The starting design is a 63-residue minibinder with three helices, set against a phosphopantetheine-binding protein from Actinomycetes.

Target sequence: MELKELTDLLRECAGVDEGVDLDGDVLDTPFDELGYDSLAVLQVTGVIERDHRIQLSDDTVAEATTPRLLLEFINEQLGAASAVRAA

Starting binder: SPFFKSREEYIKAAARFLSDIKPSPEELEARIEKLRRLAEKIGDERFDEVAEYLEEYLEELRQ

Modelled complex:
């Protein structure tokens, strides 16, 4: 899973605060600075689990504070090589 | 949430997403337990409220 797919899901599931550019350099920006609380992250992870037919770890919502960390959790479960390493 | 009208609508939407995955009763129990731990760990009672909606769904599945 790539950053663009994640930011598309954030836009669809929780919207985008005015002034936030999800197409910018957001990989290491905490979700709360992007305008997303822990319940928004829960919703996005639920969609990812459904769409990719995976189960994320119990603590993903609490520990994945940035898009980079969340993508690392997701890609570990997908069994894919980490595409985040190239960013 | 930037696009929900109320706190209750936001909580119900979260519960609906989790039930729409159509989990087994065992998977649903695990998700409910996860939500209870998140409520305590993060200090956010909204996770308890989502869990309550899922518990109602679990009761329906077991009937």
């Amino acid at each position: 899973m790539e950053l663009k797919e994640l930011t598309d899901l954030l836009r669809e599931c929780a919207g985008v605060d005015e002034g936030v550019d999800l197409d910018g350099d957001v990989l290491d920006t905490p979700f709360d600075e992007l305008g997303y609380d822990s319940l928004a992250v829960l919703q996005v992870t639920g969609v990812i689990e459904r769409d990719h037919r995976i189960q994320l770890s119990d603590d993903t919502v609490a520990e994945a504070t940035t898009p980079r960390l969340l993508l690392e959790f997701i890609n570990e479960q997908l069994g894919a090589a980490s595409a985040v390493r190239a960013a | 949430s930037p696009f929900f009208k109320s706190r209750e609508e936001y909580i119900k939407a979260a519960a609906r997403f989790l039930s729409d995955i159509k989990p087994s009763p065992e998977e649903l129990e695990a998700r409910i337990e996860k939500l209870r731990r998140l409520a305590e760990k993060i200090g956010d009672e909204r996770f308890d409220e989502v869990a309550e909606y899922l518990e109602e769904y679990l009761e329906e599945l077991r009937q």

Every structure and outcome here is a computed prediction, not a laboratory measurement.

The binder's first helix lays Tyr10, Ala14, Phe17 and Ile21 along the target from Asp37 to Arg50. Its second helix meets target Leu42, Glu49 and the stretch from Asp58 to Ala62, while its third reaches target Asp37, Ser38, Leu39 and Leu42. Each variant carries a substitution in the binder and is compared with the reference, the best design so far, which at first is the starting design.

Is Phe47Arg predicted to improve on the reference? No, it is a step backward. Phe47, in the third helix, rests against target Ser38, Leu39 and Leu42. With arginine the binder cannot be placed reliably, probably because a charged group suits these leucines poorly.

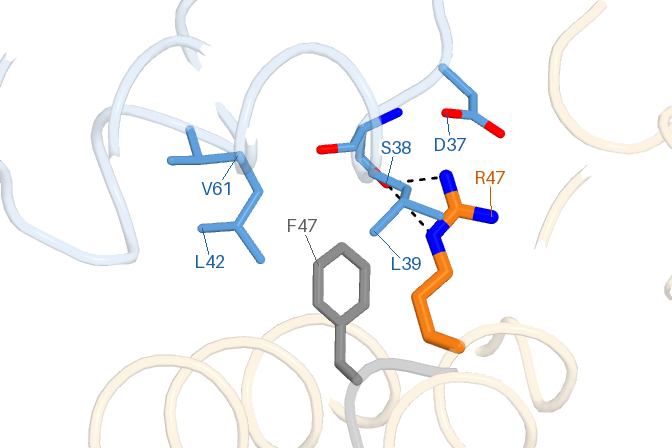
Phe47Arg, with the old side chain gray, the new one orange, and target Asp37, Ser38, Leu39, Leu42 and Val61 blue. Throughout, dashed lines are the polar contacts of just the one model drawn; only those that persist from model to model count as bonds in the text.

Is Phe47Asn likely to make the binder stickier? No, likely less sticky. The binder's placement is again uncertain. Asparagine is neutral but small and polar, so both results suggest that the target's leucines need a large nonpolar partner.

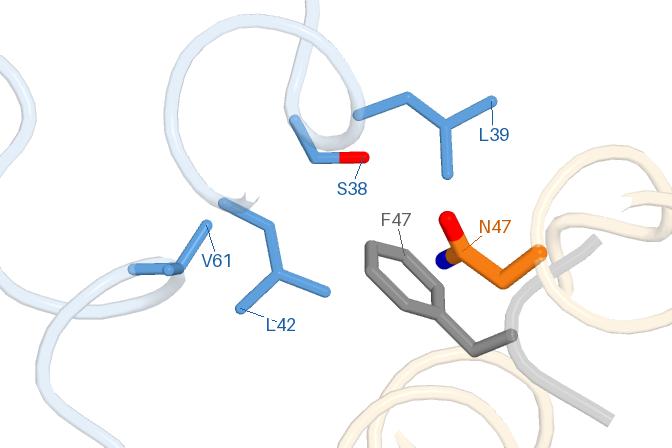
Phe47Asn beside target Ser38, Leu39, Leu42 and Val61.

What would you expect from Ile11Lys? Expect weaker binding. Ile11, in the first helix, only grazes target Leu39, yet lysine leaves no dependable model of the complex. So light a contact explains little, though isoleucine may also support the binder's own fold.

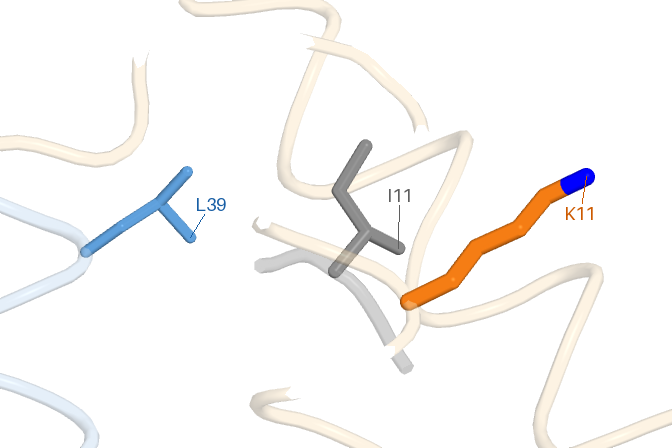
Ile11Lys near target Leu39.

Does Pro2Val give tighter, looser or the same predicted binding? About the same. In the binder's opening loop, proline brushes target Ala14 and Asp17, and valine brushes only Asp17. Binder Phe3 also leaves target Gly15, at no evident cost.

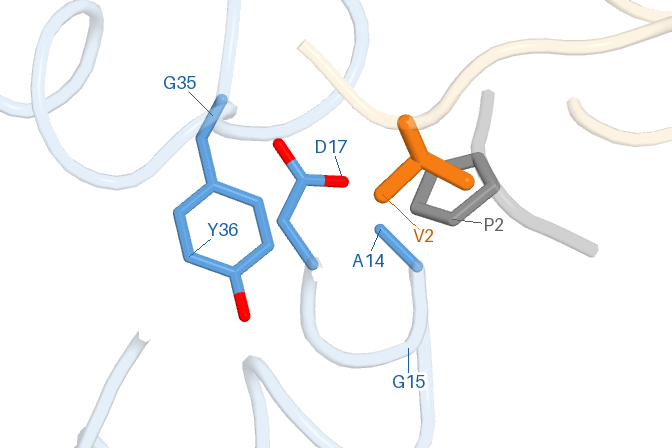
Pro2Val with target Ala14, Gly15, Asp17, Gly35 and Tyr36.

Is Asp44Gln harmful or helpful to the modelled complex? Harmful. Asp44, in the loop before the third helix, hydrogen-bonds to target Ser38. Glutamine leaves the docking uncertain, perhaps because a longer, uncharged side chain cannot preserve that bond or the loop's shape.

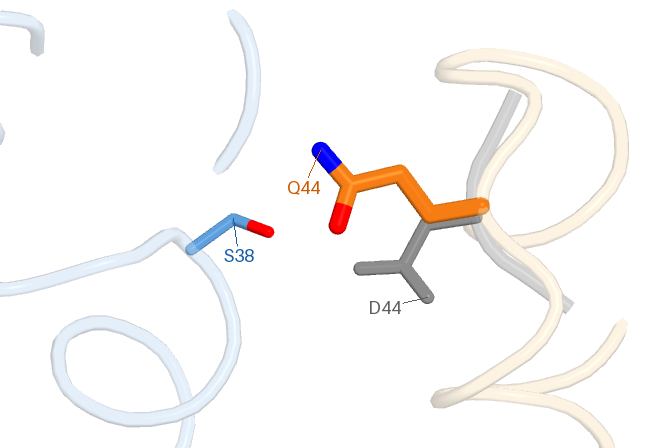
Asp44Gln beside target Ser38.

Is predicted binding worse or better with Asp20Leu? Better, and this variant becomes the reference. Asp20, in the first helix, has no lasting target contact, whereas leucine lightly meets target Glu12 and Cys13. Removing a negative charge near that glutamate may help.

The binder also shifts. Its Pro2 settles against target Gly35, its Phe3 moves from target Gly15 to Tyr36 and Asp37, and its Tyr10 loses hydrogen bonds to target Asp37 and the Ala40 backbone. The gain may therefore not be purely local.

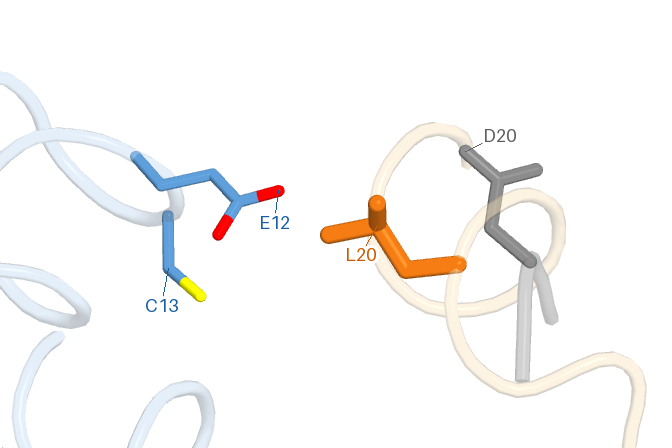
Asp20Leu near target Glu12 and Cys13, with the old binder laid onto the new pose.

Is Phe17Leu a predicted improvement on the new reference? No, a step backward. The first-helix ring lies against target Gln43 and Gly46, and with leucine no reliable arrangement emerges. Glycine leaves an open patch on a helix, which a broad ring plausibly covers better.

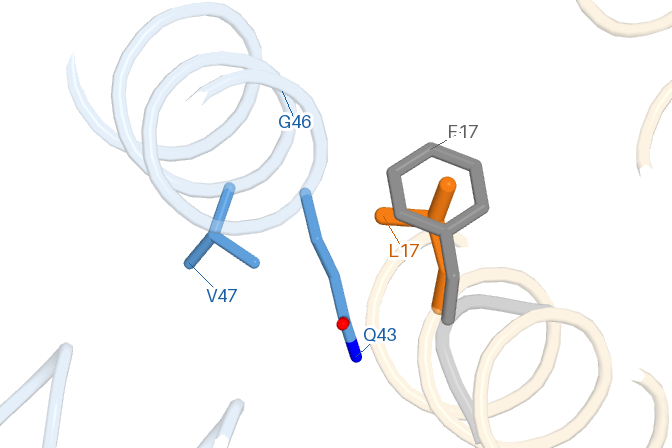
Phe17Leu with target Gln43, Gly46 and Val47.

Is Ala13Asn likely to make the binder stickier? No, likely less sticky. Alanine in the first helix skims target Gln43, and asparagine also skims Cys13. Binder Tyr10 regains its earlier hydrogen bonds, but binder Phe3 leaves target Tyr36 and Asp37, and binder Phe17 leaves target Gly46. The larger side chain may nudge the helix into a poorer seat.

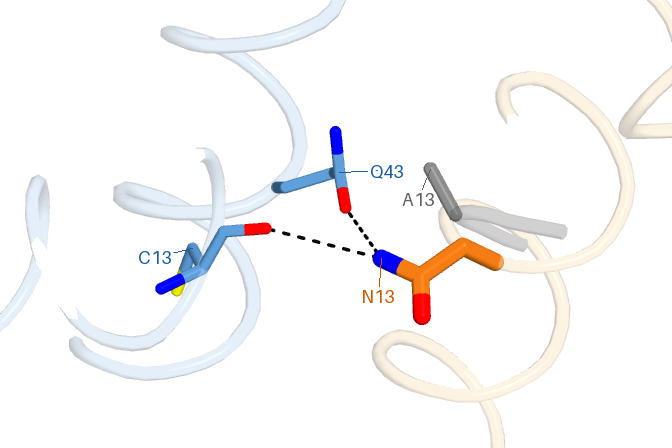
Ala13Asn near target Cys13 and Gln43.

What would you expect if Leu38Gly were applied? Expect much weaker binding. Leu38, in the second helix, nestles among target Leu42, Asp58 and Val61. With glycine the binder finds no trustworthy placement, probably because it loses that packing and gains a more flexible helix.

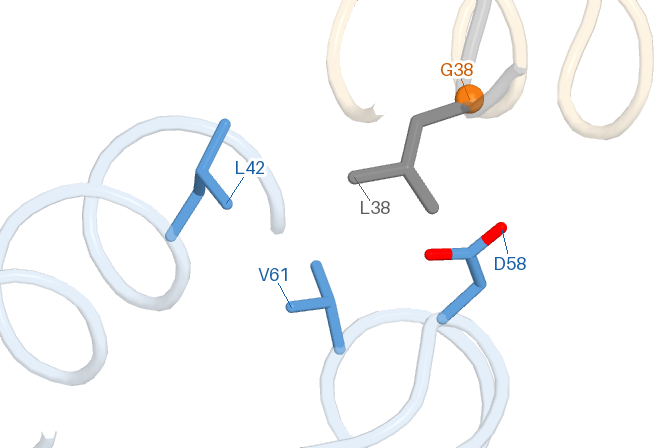
Leu38Gly with target Leu42, Asp58 and Val61, the variant laid onto the earlier design's pose.

What is the verdict on Leu35His: tighter, looser or the same? Much tighter, by prediction, and the substitution is carried forward. Both side chains sit in the second helix against target Leu42, so the contacts do not explain the gain. A flat ring with polar nitrogens may suit this spot, but that is conjecture.

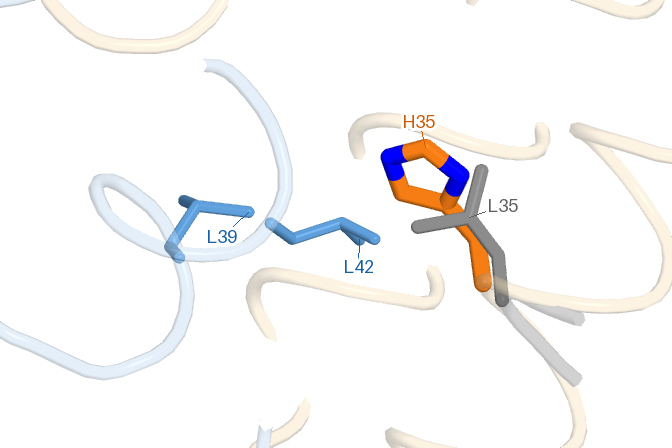
Leu35His beside target Leu39 and Leu42.

Is Leu38Met predicted to harm or help the complex? Neither; it is roughly neutral, and leucine stays. Methionine keeps the contacts with target Asp58 and Val61 but drops Leu42. Taken with the glycine result, this suggests that nonpolar bulk matters more here than exact shape.

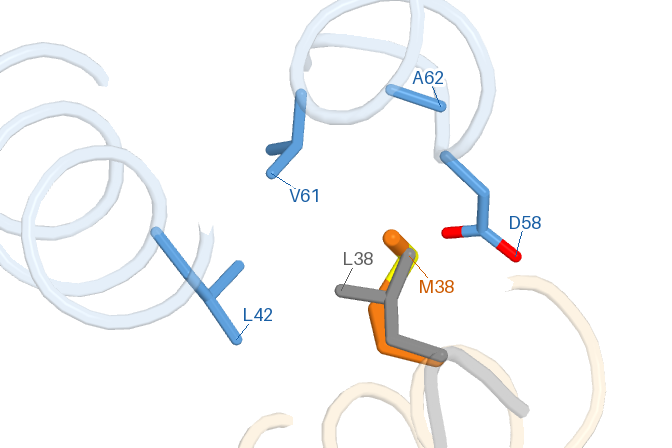
Leu38Met with target Leu42, Asp58, Val61 and Ala62.

Is modelled binding worse or better with Pro2Ser? Neither; it is about unchanged. Proline now lies against target Asp17 and Gly35, while serine finds no regular partner. Binder Arg31 gains a hydrogen bond to target Gln43, without a net benefit.

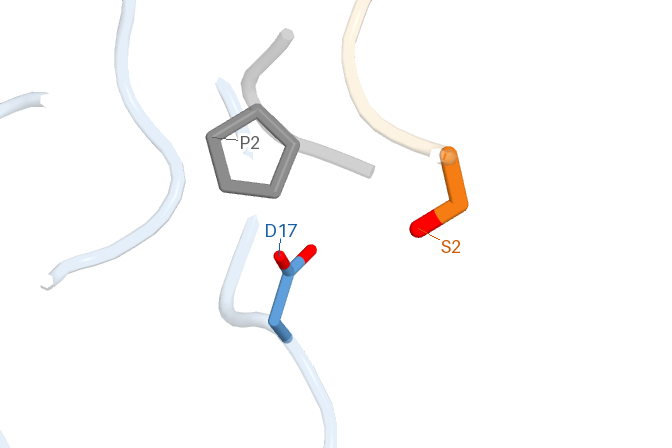
Pro2Ser near target Asp17, with the old binder laid onto the new pose.

Is Pro2Ala predicted to improve on the reference? No, the two are roughly equal. Alanine also gives up target Asp17 and Gly35, and binder Arg16 loses its hydrogen bond to the target's Glu12 backbone. Proline stays, although its contacts appear dispensable.

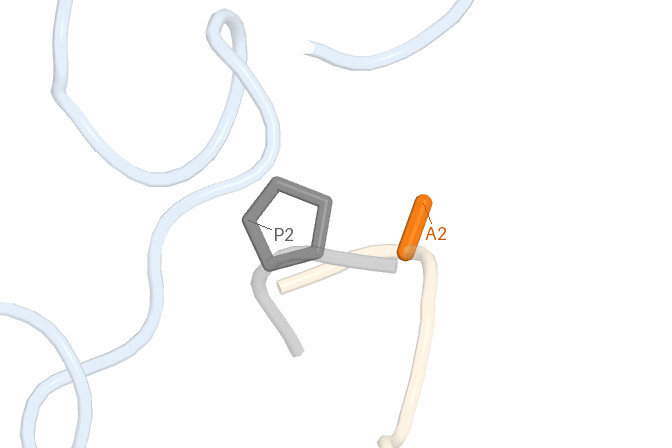
Pro2Ala, with the old binder laid onto the new pose and no target residue close enough to draw.

Is Arg37Ala likely to make the binder stickier? No, likely less sticky. Arg37, in the second helix, forms a salt bridge with target Asp58, which alanine scarcely reaches. Losing the charge pair is the probable cost.

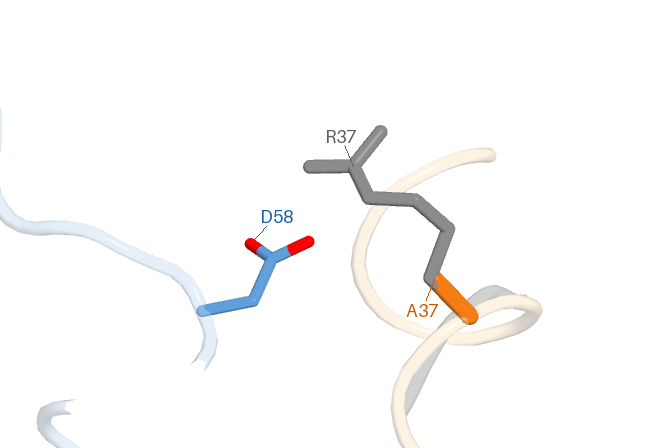
Arg37Ala beside target Asp58.

What would you expect from Phe4Glu? Expect roughly unchanged binding. Neither side chain engages the target consistently from the opening loop. Hydrogen bonds appear from binder Lys5 to the target's Gly35 backbone and from binder Arg31 and His35 to target Gln43, yet they bring no clear advantage, and the reference stands.

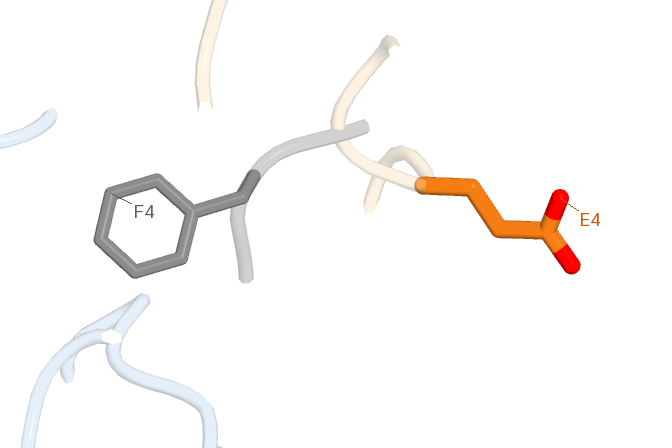
Phe4Glu, with the old binder laid onto the new pose and no target residue within drawing range.

Is predicted binding tighter, looser or the same with Ile21Val? Tighter, making this variant the reference. Both first-helix residues contact target Val47 and Arg50 and hydrogen-bond to Arg50 through their backbone. Elsewhere, binder Arg31 and His35 gain hydrogen bonds to target Gln43, while binder Phe17 leaves target Val47. The smaller valine may let the helices settle better. The Gln43 bonds alone are a doubtful explanation, since they also appear with Phe4Glu.

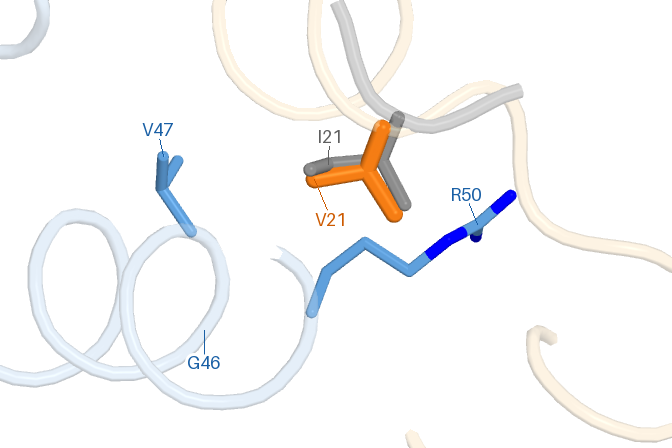
Ile21Val with target Gly46, Val47 and Arg50.

Is Ile42Leu harmful or helpful to the computed complex? Neither; it is roughly neutral, so isoleucine stays. Either side chain covers target Ala62 from the second helix, suggesting some freedom in nonpolar shape. Binder Lys41 loses its packing against target Asp59, with little apparent effect.

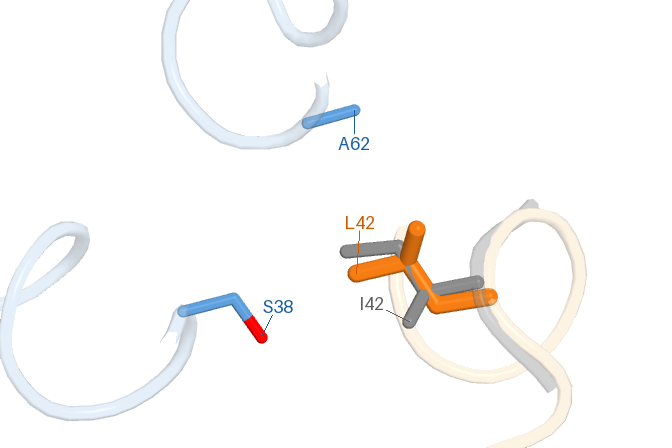
Ile42Leu near target Ser38 and Ala62.

Is binding expected to be worse or better with Tyr10Ala? Worse. Alanine still meets target Leu39 from the first helix, but presumably covers less of it than the ring does. Binder Leu20 also loses its contact with target Glu12.

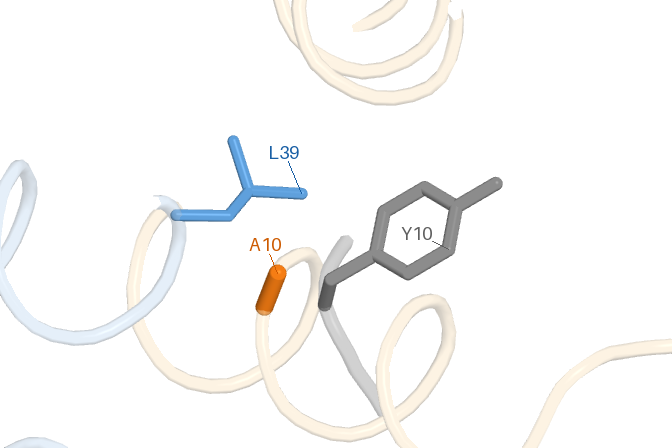
Tyr10Ala beside target Leu39.

Is Lys41Leu a predicted improvement on the reference? No, a step backward. Lys41, in the second helix, stretches along target Asp58, Asp59 and Ala62 and forms a salt bridge with Asp59. Leucine retains only Asp58, and probably suits this acidic patch less well. Binder Phe3 picks up target Gly35, but binder Arg16 and Leu20 lose their packing against target Cys13 and Glu12, respectively.

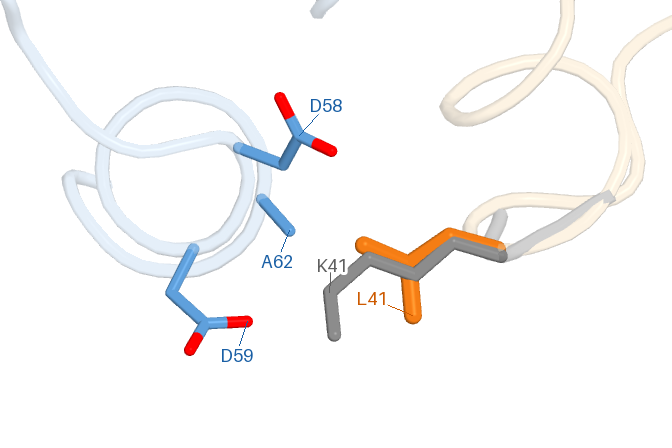
Lys41Leu with target Asp58, Asp59 and Ala62.

The best design overall is Asp20Leu/Ile21Val/Leu35His. It is predicted to bind far better than the starting design, and its interface is modelled with confidence.

Final binder: SPFFKSREEYIKAAARFLSLVKPSPEELEARIEKHRRLAEKIGDERFDEVAEYLEEYLEELRQ

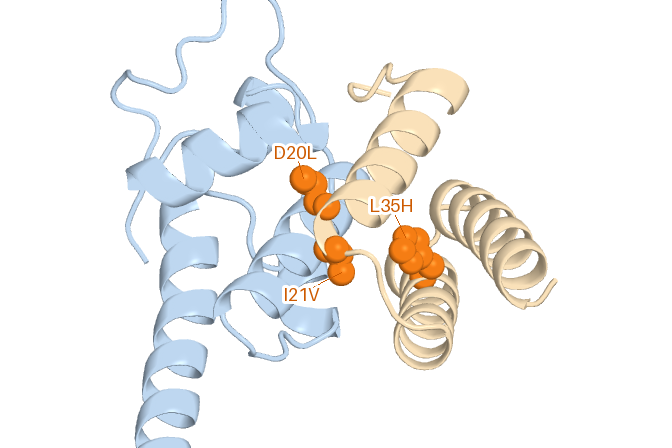
The final complex, with the target pale blue, the binder pale orange and the Asp20Leu/Ile21Val/Leu35His side chains as orange spheres.

The predictions favor a binder that covers target Leu39, Leu42 and Val61 with bulky, largely nonpolar side chains: rings at binder positions 10 and 47, and leucine or methionine at 38. They also favor phenylalanine at 17 over target Gly46, histidine at 35 beside target Leu42 and Gln43, valine at 21 against target Val47 and Arg50, and leucine rather than aspartate at 20, near target Glu12.

Around this center, the target's acidic residues appear to want positive partners. Binder Arg37 and Lys41 pair with target Asp58 and Asp59, and the nonpolar replacements tried weaken predicted binding. The final model also pairs binder Arg31 and Lys34 with target Glu49, binder Arg46 with target Asp37, and binder Glu27 with target Arg50, though no variant tests these.

Binder positions 2 and 4 appear tolerant, and 42 accepts isoleucine or leucine. The predictions argue against lysine at binder position 11, asparagine at 13 and glutamine in place of Asp44, and against shrinking the large side chains at 10, 17 and 38 or making position 47 polar.